# Reading a thioesterase surface: what should a small binder put where?

How does a small protein hold on to a surface that is oily in the middle and charged at the edges? That is the problem posed by this site on an acyl-CoA thioesterase, a member of the enzyme family that splits acyl-CoA into a free acid and coenzyme A. Side chains that suit the oily part are wrong for the charged part, and the reverse. Nothing here has been tested at the bench: a model predicts every structure, and its own score for the interface decides how each change is judged.

The target sequence is: MEGHPPGYSGVSDYVYKIFPNDLNSQDTVFGGTILSLLDRIALVVAERHSGKVCVTVSIDAVHFLAPAKKGENLIIKASINNAWNSSMEIGLKVISENGFTKEQKHIVSAYFTFVAVDVEGKPTRVPRVLPESPPEMQRFEEANHRRSHRIRGNKERAELRKTFSKEVP

The binder, a minibinder of 72 residues, starts as: QSFFDFLDSGDDDYLSLYLLYRMAEHLFQNGYSPEQVISAAREIIPEEGYPDDHMDPVEKFVRDYVRRRRNQ

Structure prediction before any mutation:
Amino acid sequence: MEGHPPGYSGVSDYVYKIFPNDLNSQDTVFGGTILSLLDRIALVVAERHSGKVCVTVSIDAVHFLAPAKKGENLIIKASINNAWNSSMEIGLKVISENGFTKEQKHIVSAYFTFVAVDVEGKPTRVPRVLPESPPEMQRFEEANHRRSHRIRGNKERAELRKTFSKEVP
Amino acid sequence: QSFFDFLDSGDDDYLSLYLLYRMAEHLFQNGYSPEQVISAAREIIPEEGYPDDHMDPVEKFVRDYVRRRRNQ
């Protein structure tokens, strides 16, 4: 099969209970703990979509909108946005939930890029993403823009380094 | 070396190199050989738009990783 809709591989409600050892000194969840969790969940989506071993190669800027606190649950949704040759962008949304009041807050949105590899370790073609709904079509196009920005930005920085050829102190 | 050591650089290129090093470690954990990891990086770096000069640090990282495992 040449392509899959986002629902084929998505994770709709991954729930994580926050425990004391997840907390920093301010009683909020370590950002690193959340990023590690997101990487693992996004990996599942990438593997489901491609059927291959996948590796993380990029994370677009992660903006925490609110802290996650002691005793709350994290609800994580993950969906593939787009795919290009061997790479895939997985979007994740993290919501905190107070288990007693049921209040929910959007904590962070993140975009992880994975590359699929074959049994010889070579990057291998992945199925296309076939968006079926207007929100999926929007995420598909936004992913194209993020990828273009990543590639253009990396090339511009590399060109500037060649021009100035400077060691960082 | 932890994730936070690489972030200490304050440079986006150091973050991208850190992710490439994590990629290499992940491939090793899945049983790929050093040659396969290097070959993967050689294709991924240009395809994902990373600077070509990122290849040299990745090759050094792989050689160092192999050496550390032999000494253990």

On the target, V55, V57, I59, V115 and V117 line neighboring strands and form the oily center. R157 and R161 rise from a helix on one side, K122 and P123 sit in a loop on another, and L35 lies on a further helix. The starting binder lays L19, M23 and L27 from its helix 2, and I44 from its helix 3, over the strands, while D13 and D53 pair with R161. This is the first template. A substitution that improves on it is carried forward, and the next trial builds on the result.

## The arginine edge and the first two helices

What does D53E do, lengthening an acid on helix 4 while keeping its charge? It is predicted to be harmless, with no real change, so the template stays as it is. D53 forms a salt bridge with the target's R161, and E53 makes no steady contact. The binder's P51 also lets go of R161, while I44 reaches V57. One likely reason the loss is tolerated is that D13 offers R161 a second negative charge.

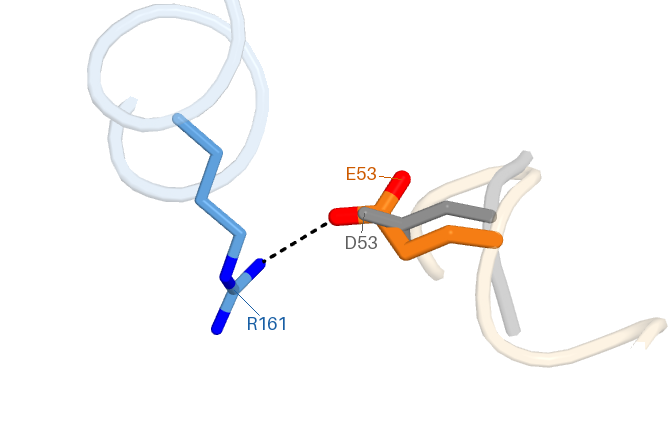
Close-up of D53E near the target's R161, with the old side chain in gray, the new one in orange and the target in blue. Here and below, any dashes link polar atoms that lie close in one sampled model; the discussion ignores those that don't recur across predictions.

What if F4Y adds a hydroxyl to an aromatic ring on helix 1? The substitution is superior by the score, and Y4 joins the template. The contacts at this position don't say why: neither F4 nor Y4 holds a steady one in the compared models. The differences lie elsewhere, where the binder's I44 now packs against V57 and Y50 against N154 of the target.

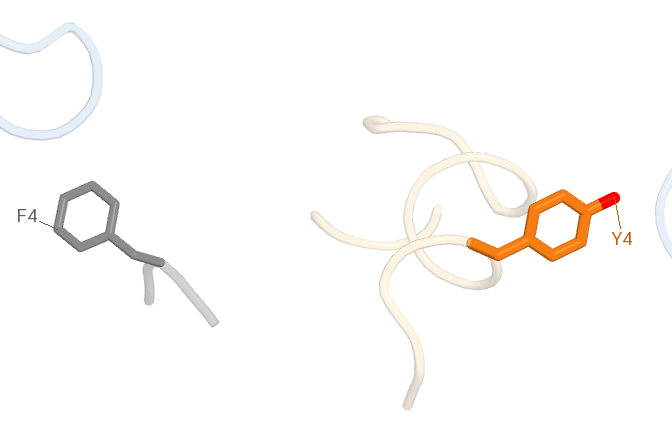
Close-up of F4Y, with the old binder laid onto the new pose and no target residue near enough to be drawn.

On helix 2, does L15F, one oily side chain for a larger one, change much? It is expected to help, and F15 enters the template. Both L15 and F15 rest on the target's I59, so the partner is the same. The wider aromatic ring probably covers more of it. The gain comes even though the backbone of E48 gives up a hydrogen bond to N154.

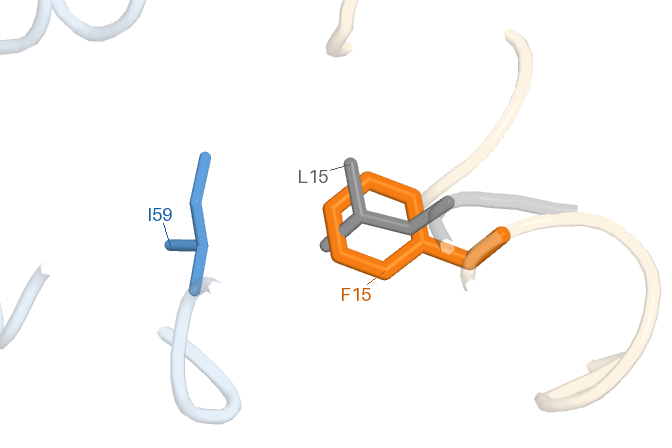
Close-up of L15F beside the target's I59.

## From helix 1 to the far loop

Suppose four positions change together: F3Y + L27K + A40S + D53E. What becomes of the complex? Predicted affinity decreases drastically, and the template is kept. In it, F3 packs on the target's L35 and I59, L27 covers V55, A40 only grazes G121 and P123, and D53 pairs with R161. With all four substitutions the model no longer settles on a pose it trusts, so no new contacts can be read. A lysine facing oily V55 is a plausible culprit, but this trial can't isolate it.

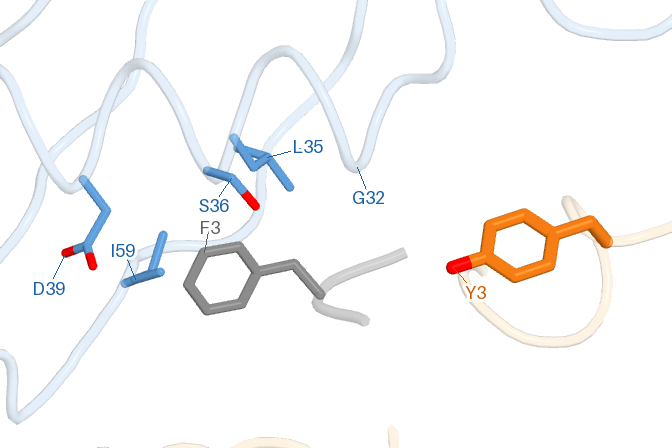
Close-up of the F3Y part of this trial, laid onto the earlier pose, with the target's G32, L35, S36, D39 and I59.

And Y4G + E43D + E47H + P51I, spread from helix 1 to the loop after helix 3? This set is predicted to be very harmful, and the template doesn't change. Y4 now rests on the target's G31, E43 lies against K122 and P123, and P51 touches A158. E47 bonds to N85 through its side chain and to R147 through its backbone. The variant yields no dependable pose. Glycine removes a whole side chain at position 4, which may contribute, but the blame can't be divided among the four.

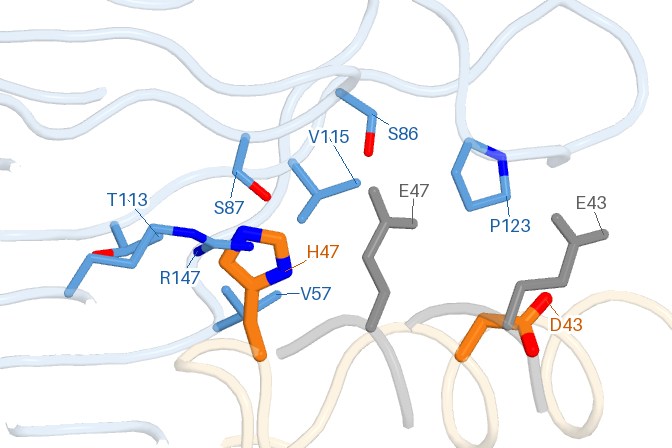
Close-up of E47H and E43D, laid onto the earlier pose, with the target's V57, S86, S87, T113, V115, P123 and R147.

## The loop at G49 and Y50

Y50F keeps the ring and removes only its hydroxyl. Does that matter? Hardly: it is predicted to be harmless, and Y50 remains in the template. The side chain of Y50 hydrogen-bonds to the backbone of the target's V57 and packs on N154. F50 loses both contacts but packs on V57 itself. The retained aromatic ring probably makes up for the missing bond. Nearby, D13 gains packing on R161 and I44 loses its touch on V57.

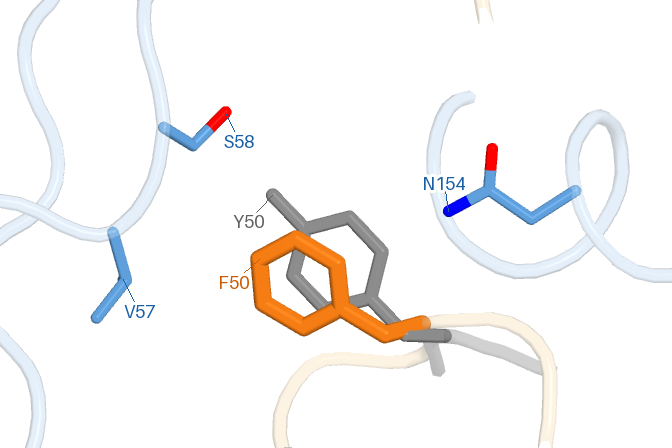
Close-up of Y50F with the target's V57, S58 and N154.

Next door, what does G49V do by giving a bare glycine a branched side chain? It is inferior by the score, and by a wide margin, so G49 stays. The glycine's backbone hydrogen-bonds to the target's N154. With valine the predicted complex loses its definition, and no replacement contact can be named. The added bulk is the likely problem where the two backbones run close.

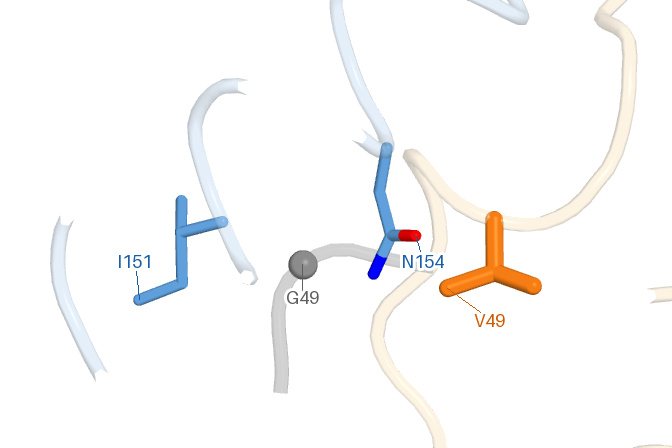
Close-up of G49V, laid onto the earlier pose, with the target's I151 and N154.

Now a wider set, Q36M + E47T + E48P + D53E, running along helix 3 and into helix 4: does the binder cope? It is expected to hurt badly, and the template stands. Q36 bonds to the backbone of the target's E120, and E47 reaches N85 and R147. E48 packs on V57 and V115, bonds to S87 and pairs with R147, while D53 pairs with R161. No trustworthy pose replaces these. Proline fits poorly inside a helix, so E48P is a reasonable suspect, though an unproven one.

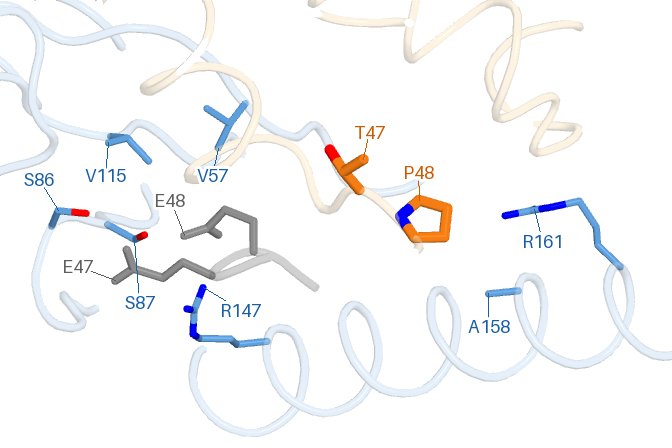
Close-up of E48P and E47T, laid onto the earlier pose, with the target's V57, S86, S87, V115, R147, A158 and R161.

Back at position 50, what if Y50T keeps a hydroxyl but gives up the ring? Predicted affinity decreases severely, and Y50 is retained. The bond to the backbone of V57 and the packing on N154 are no longer modelled with any assurance. Set beside Y50F, this suggests that the ring counts for more here than the hydroxyl.

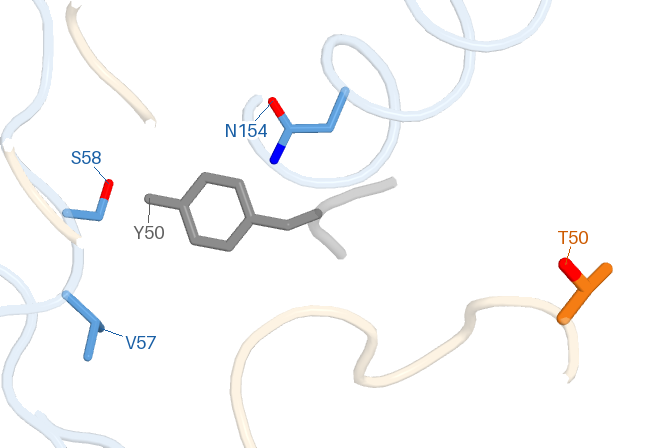
Close-up of Y50T with the target's V57, S58 and N154, laid onto the earlier pose.

If valine is bulky at position 49, how does G49A fare, adding just one methyl group? It too is predicted to be very harmful, and the glycine remains. Again the model offers no firm placement in which the backbone bond to the target's N154 could be checked. Since both alanine and valine fail, the likely inference is that this spot has almost no room for a side chain.

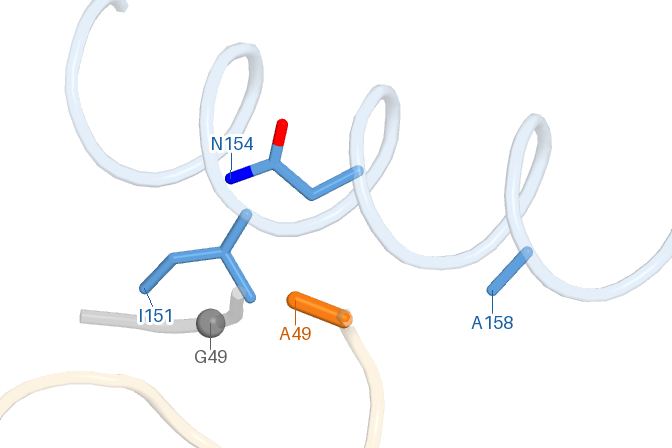
Close-up of G49A, laid onto the earlier pose, with the target's I151, N154 and A158.

## Helix 3 above the valine strands

What comes of F15W + A40F + E48L + Y50V, four substitutions that all bring in oily side chains? The set is inferior by the score, and the template is unchanged. Two positions gain contacts: W15 adds the target's L35 to I59, and F40 spreads over V55, V115, V117, K122 and P123. The other two lose them. L48 keeps V57 but gives up V115, S87 and R147, and V50 only skims N154. The binder's Y32, I44 and E47 each lose a contact as well. Losing the ring at position 50 may be part of the cost, but the four can't be separated here.

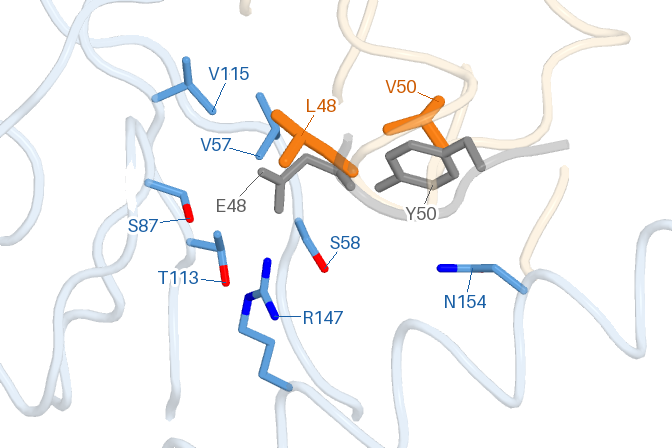
Close-up of E48L and Y50V with the target's V57, S58, S87, T113, V115, R147 and N154.

So what does A40F do alone? It is expected to help, and F40 joins the template. Where A40 only brushes the target's G121 and P123, F40 packs on V55, V115, V117, K122 and P123. A large oily ring plausibly suits a patch of valines far better than a single methyl group. The cost is small: Y32 loses its packing on V119.

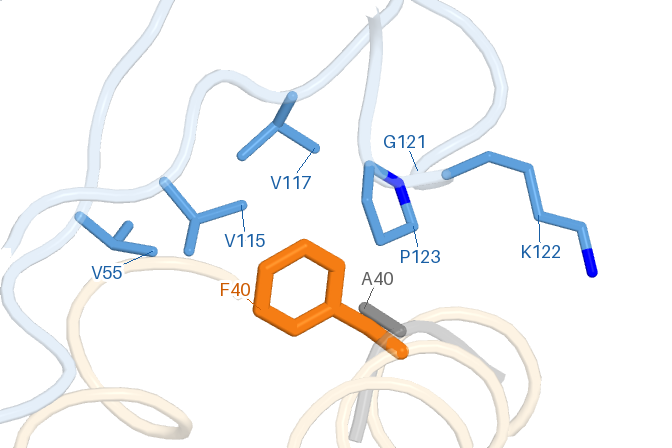
Close-up of A40F with the target's V55, V115, V117, G121, K122 and P123.

One turn further along, can I44L matter, when the two side chains have the same atoms in a different arrangement? By the score it is far inferior, and I44 is kept. I44 packs on the target's V57, V115 and P123, and the leucine variant gives no reliable pose to compare. Size and polarity are the same, so only the shape differs. The contacts alone don't explain so large a drop.

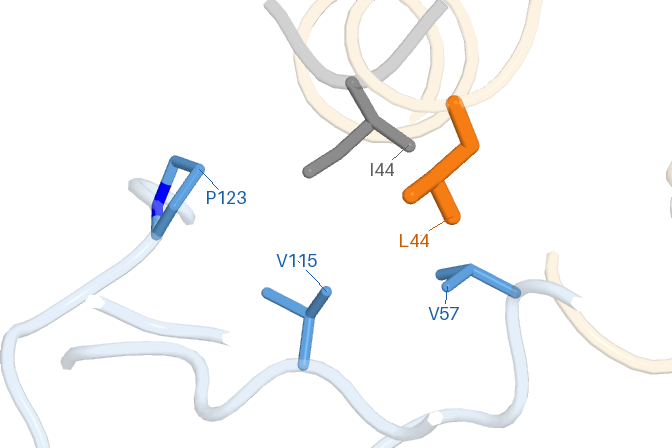
Close-up of I44L, laid onto the earlier pose, with the target's V57, V115 and P123.

## Helix 4, and a set across the interface

R63 on helix 4 has no steady contact with the target. Is R63A therefore free of consequences? No: it is predicted to be harmful, and R63 stays. A63 touches nothing either, and the modelled contacts even grow, with H26 packing on the target's L43 and V55, and Y32 on V119. The interface offers no explanation.

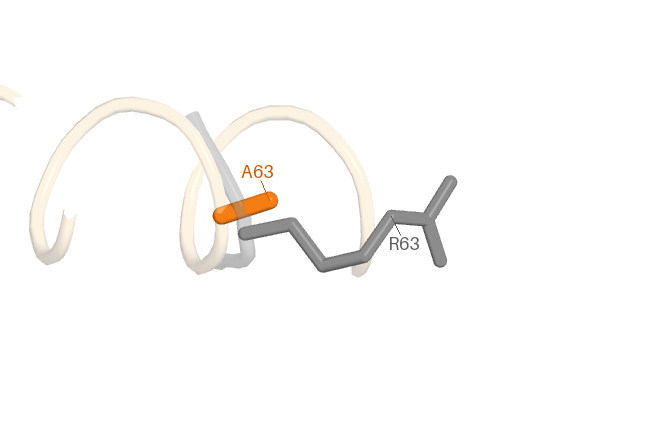
Close-up of R63A, with no target residue near enough to be drawn.

Next come F3L + D13L + H26K + E48F, touching helices 1, 2 and 3. What is the net effect? Predicted affinity increases, and all four enter the template. F48 gives up the bond to the target's S87 and the salt bridge with R147, but packs on V57, S58, T113 and V115, and its backbone bonds to N154. L13 loses its salt bridges yet still packs on R157 and R161. L3 keeps only L35 of F3's several partners, and K26, like H26, scarcely meets V55. Ring contact with the oily strands at position 48 may drive the gain, but no trial isolates it.

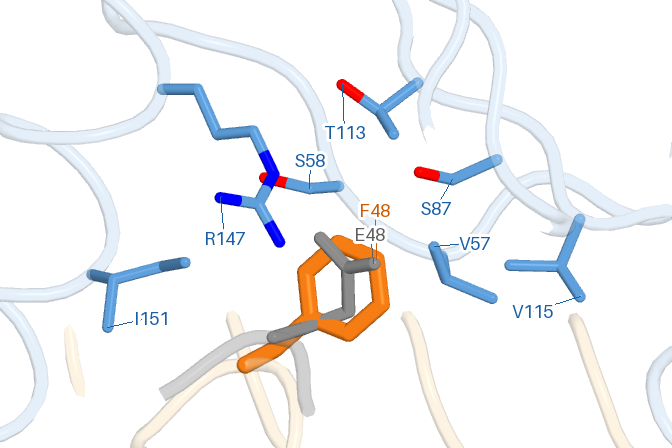
Close-up of the E48F part of this trial with the target's V57, S58, S87, T113, V115, R147 and I151.

## The charged positions of helices 2 and 3

What if E47K reverses a charge near the end of helix 3? It is expected to hurt severely, and E47 remains. E47 itself makes only passing contact with the target's S86 and I151, and K47 actually gains a hydrogen bond to S86. Elsewhere, L7 leaves L35, F48 leaves S58, and D53 loses its salt bridge with R161. A positive charge is probably unwelcome on a side of the target already rich in arginine and lysine.

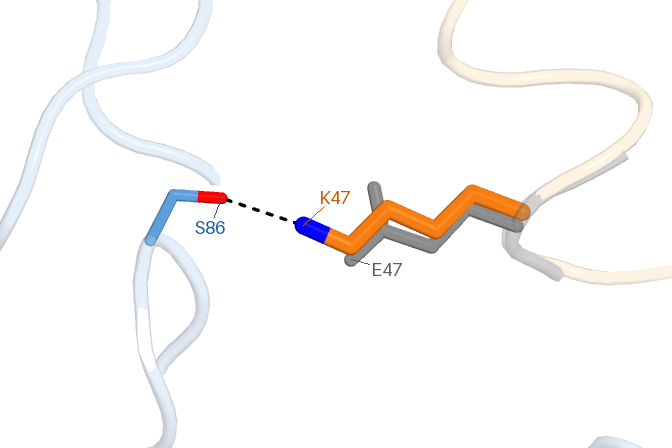
Close-up of E47K beside the target's S86.

How does D12N + E43D + E47T + P51V turn out, a set that trims or neutralizes side chains from helix 2 to the loop? It is predicted to be very harmful, and the template holds. The whole pose shifts. D12 packs on and pairs with the target's R157, while N12 has no steady contact, probably because it lacks the charge. D43 still meets P123 and even gains a salt bridge with K122. T47 touches nothing steadily, and V51 keeps R161 but loses A158. L7, L13 and F48 each lose a partner too. No single substitution can be held responsible.

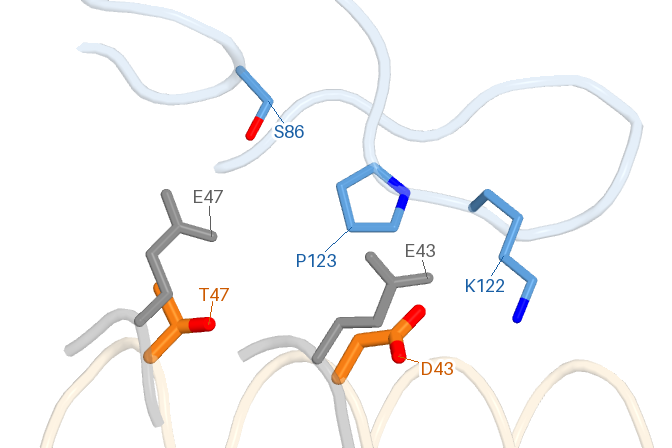
Close-up of E43D and E47T with the target's S86, K122 and P123.

Position 40 returns with F40L: will a smaller oily side chain serve as well as the ring? It is inferior by the score, and F40 stays. L40 keeps the target's V117 and P123 but loses V55, V115 and K122, as its smaller size would suggest. M23, L27 and Y32 also lose packing on the valines, despite a new bond from K26 to the backbone of C54 and a new contact between Y32 and E120.

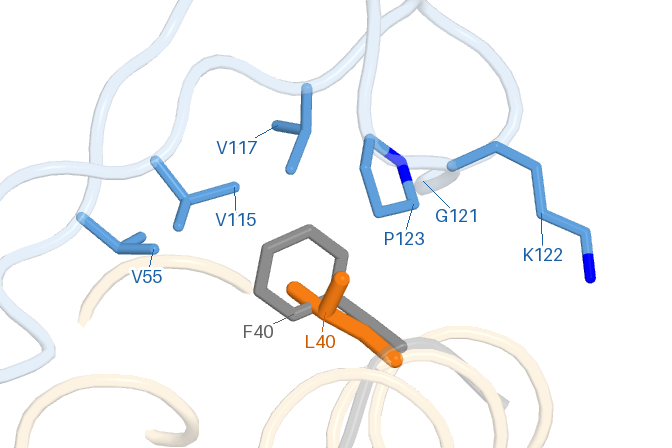
Close-up of F40L with the target's V55, V115, V117, G121, K122 and P123.

## The design that results

The best design is therefore the template that gained F3L, D13L, H26K and E48F on top of F4Y, L15F and A40F. It is predicted to be far superior to the starting binder, with a confidently modelled interface. Its sequence is: QSLYDFLDSGDDLYFSLYLLYRMAEKLFQNGYSPEQVISFAREIIPEFGYPDDHMDPVEKFVRDYVRRRRNQ

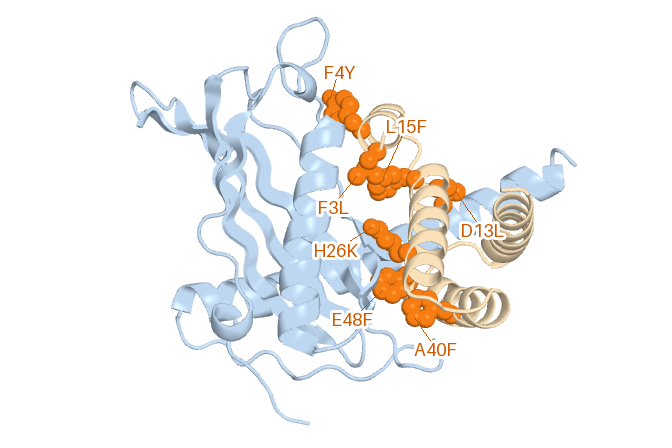
The whole final complex, with the target in pale blue, the binder in pale orange and the side chains that differ from the start as orange spheres.

## What this target wants from a binder

The predictions favor large oily side chains over the strands. F40 has the clearest support, since both alanine and leucine score lower there. F15 does better than leucine over I59, while tryptophan was tried only within a losing set. I44 should stay isoleucine. F48 looks promising over V57 and V115, but it arrived with three other substitutions. L27 belongs to the same oily face, and the one set that put a lysine there failed.

The loop is stricter. Position 49 favors glycine, with no side chain at all, and position 50 favors an aromatic ring, whether tyrosine or phenylalanine. P51 is best left alone, though its replacements were tested only in groups.

At the charged edge, D12 facing R157 and D53 facing R161 are sensible acids to keep. D53E is harmless by itself in the starting design, and D12N has been seen only in a failing set. E47 should not become lysine. Y4 is favored over phenylalanine and R63 over alanine, although the contacts explain neither. Above all, the predictions advise against small side chains over the valines, any bulk at G49, and added positive charge beside the target's arginines.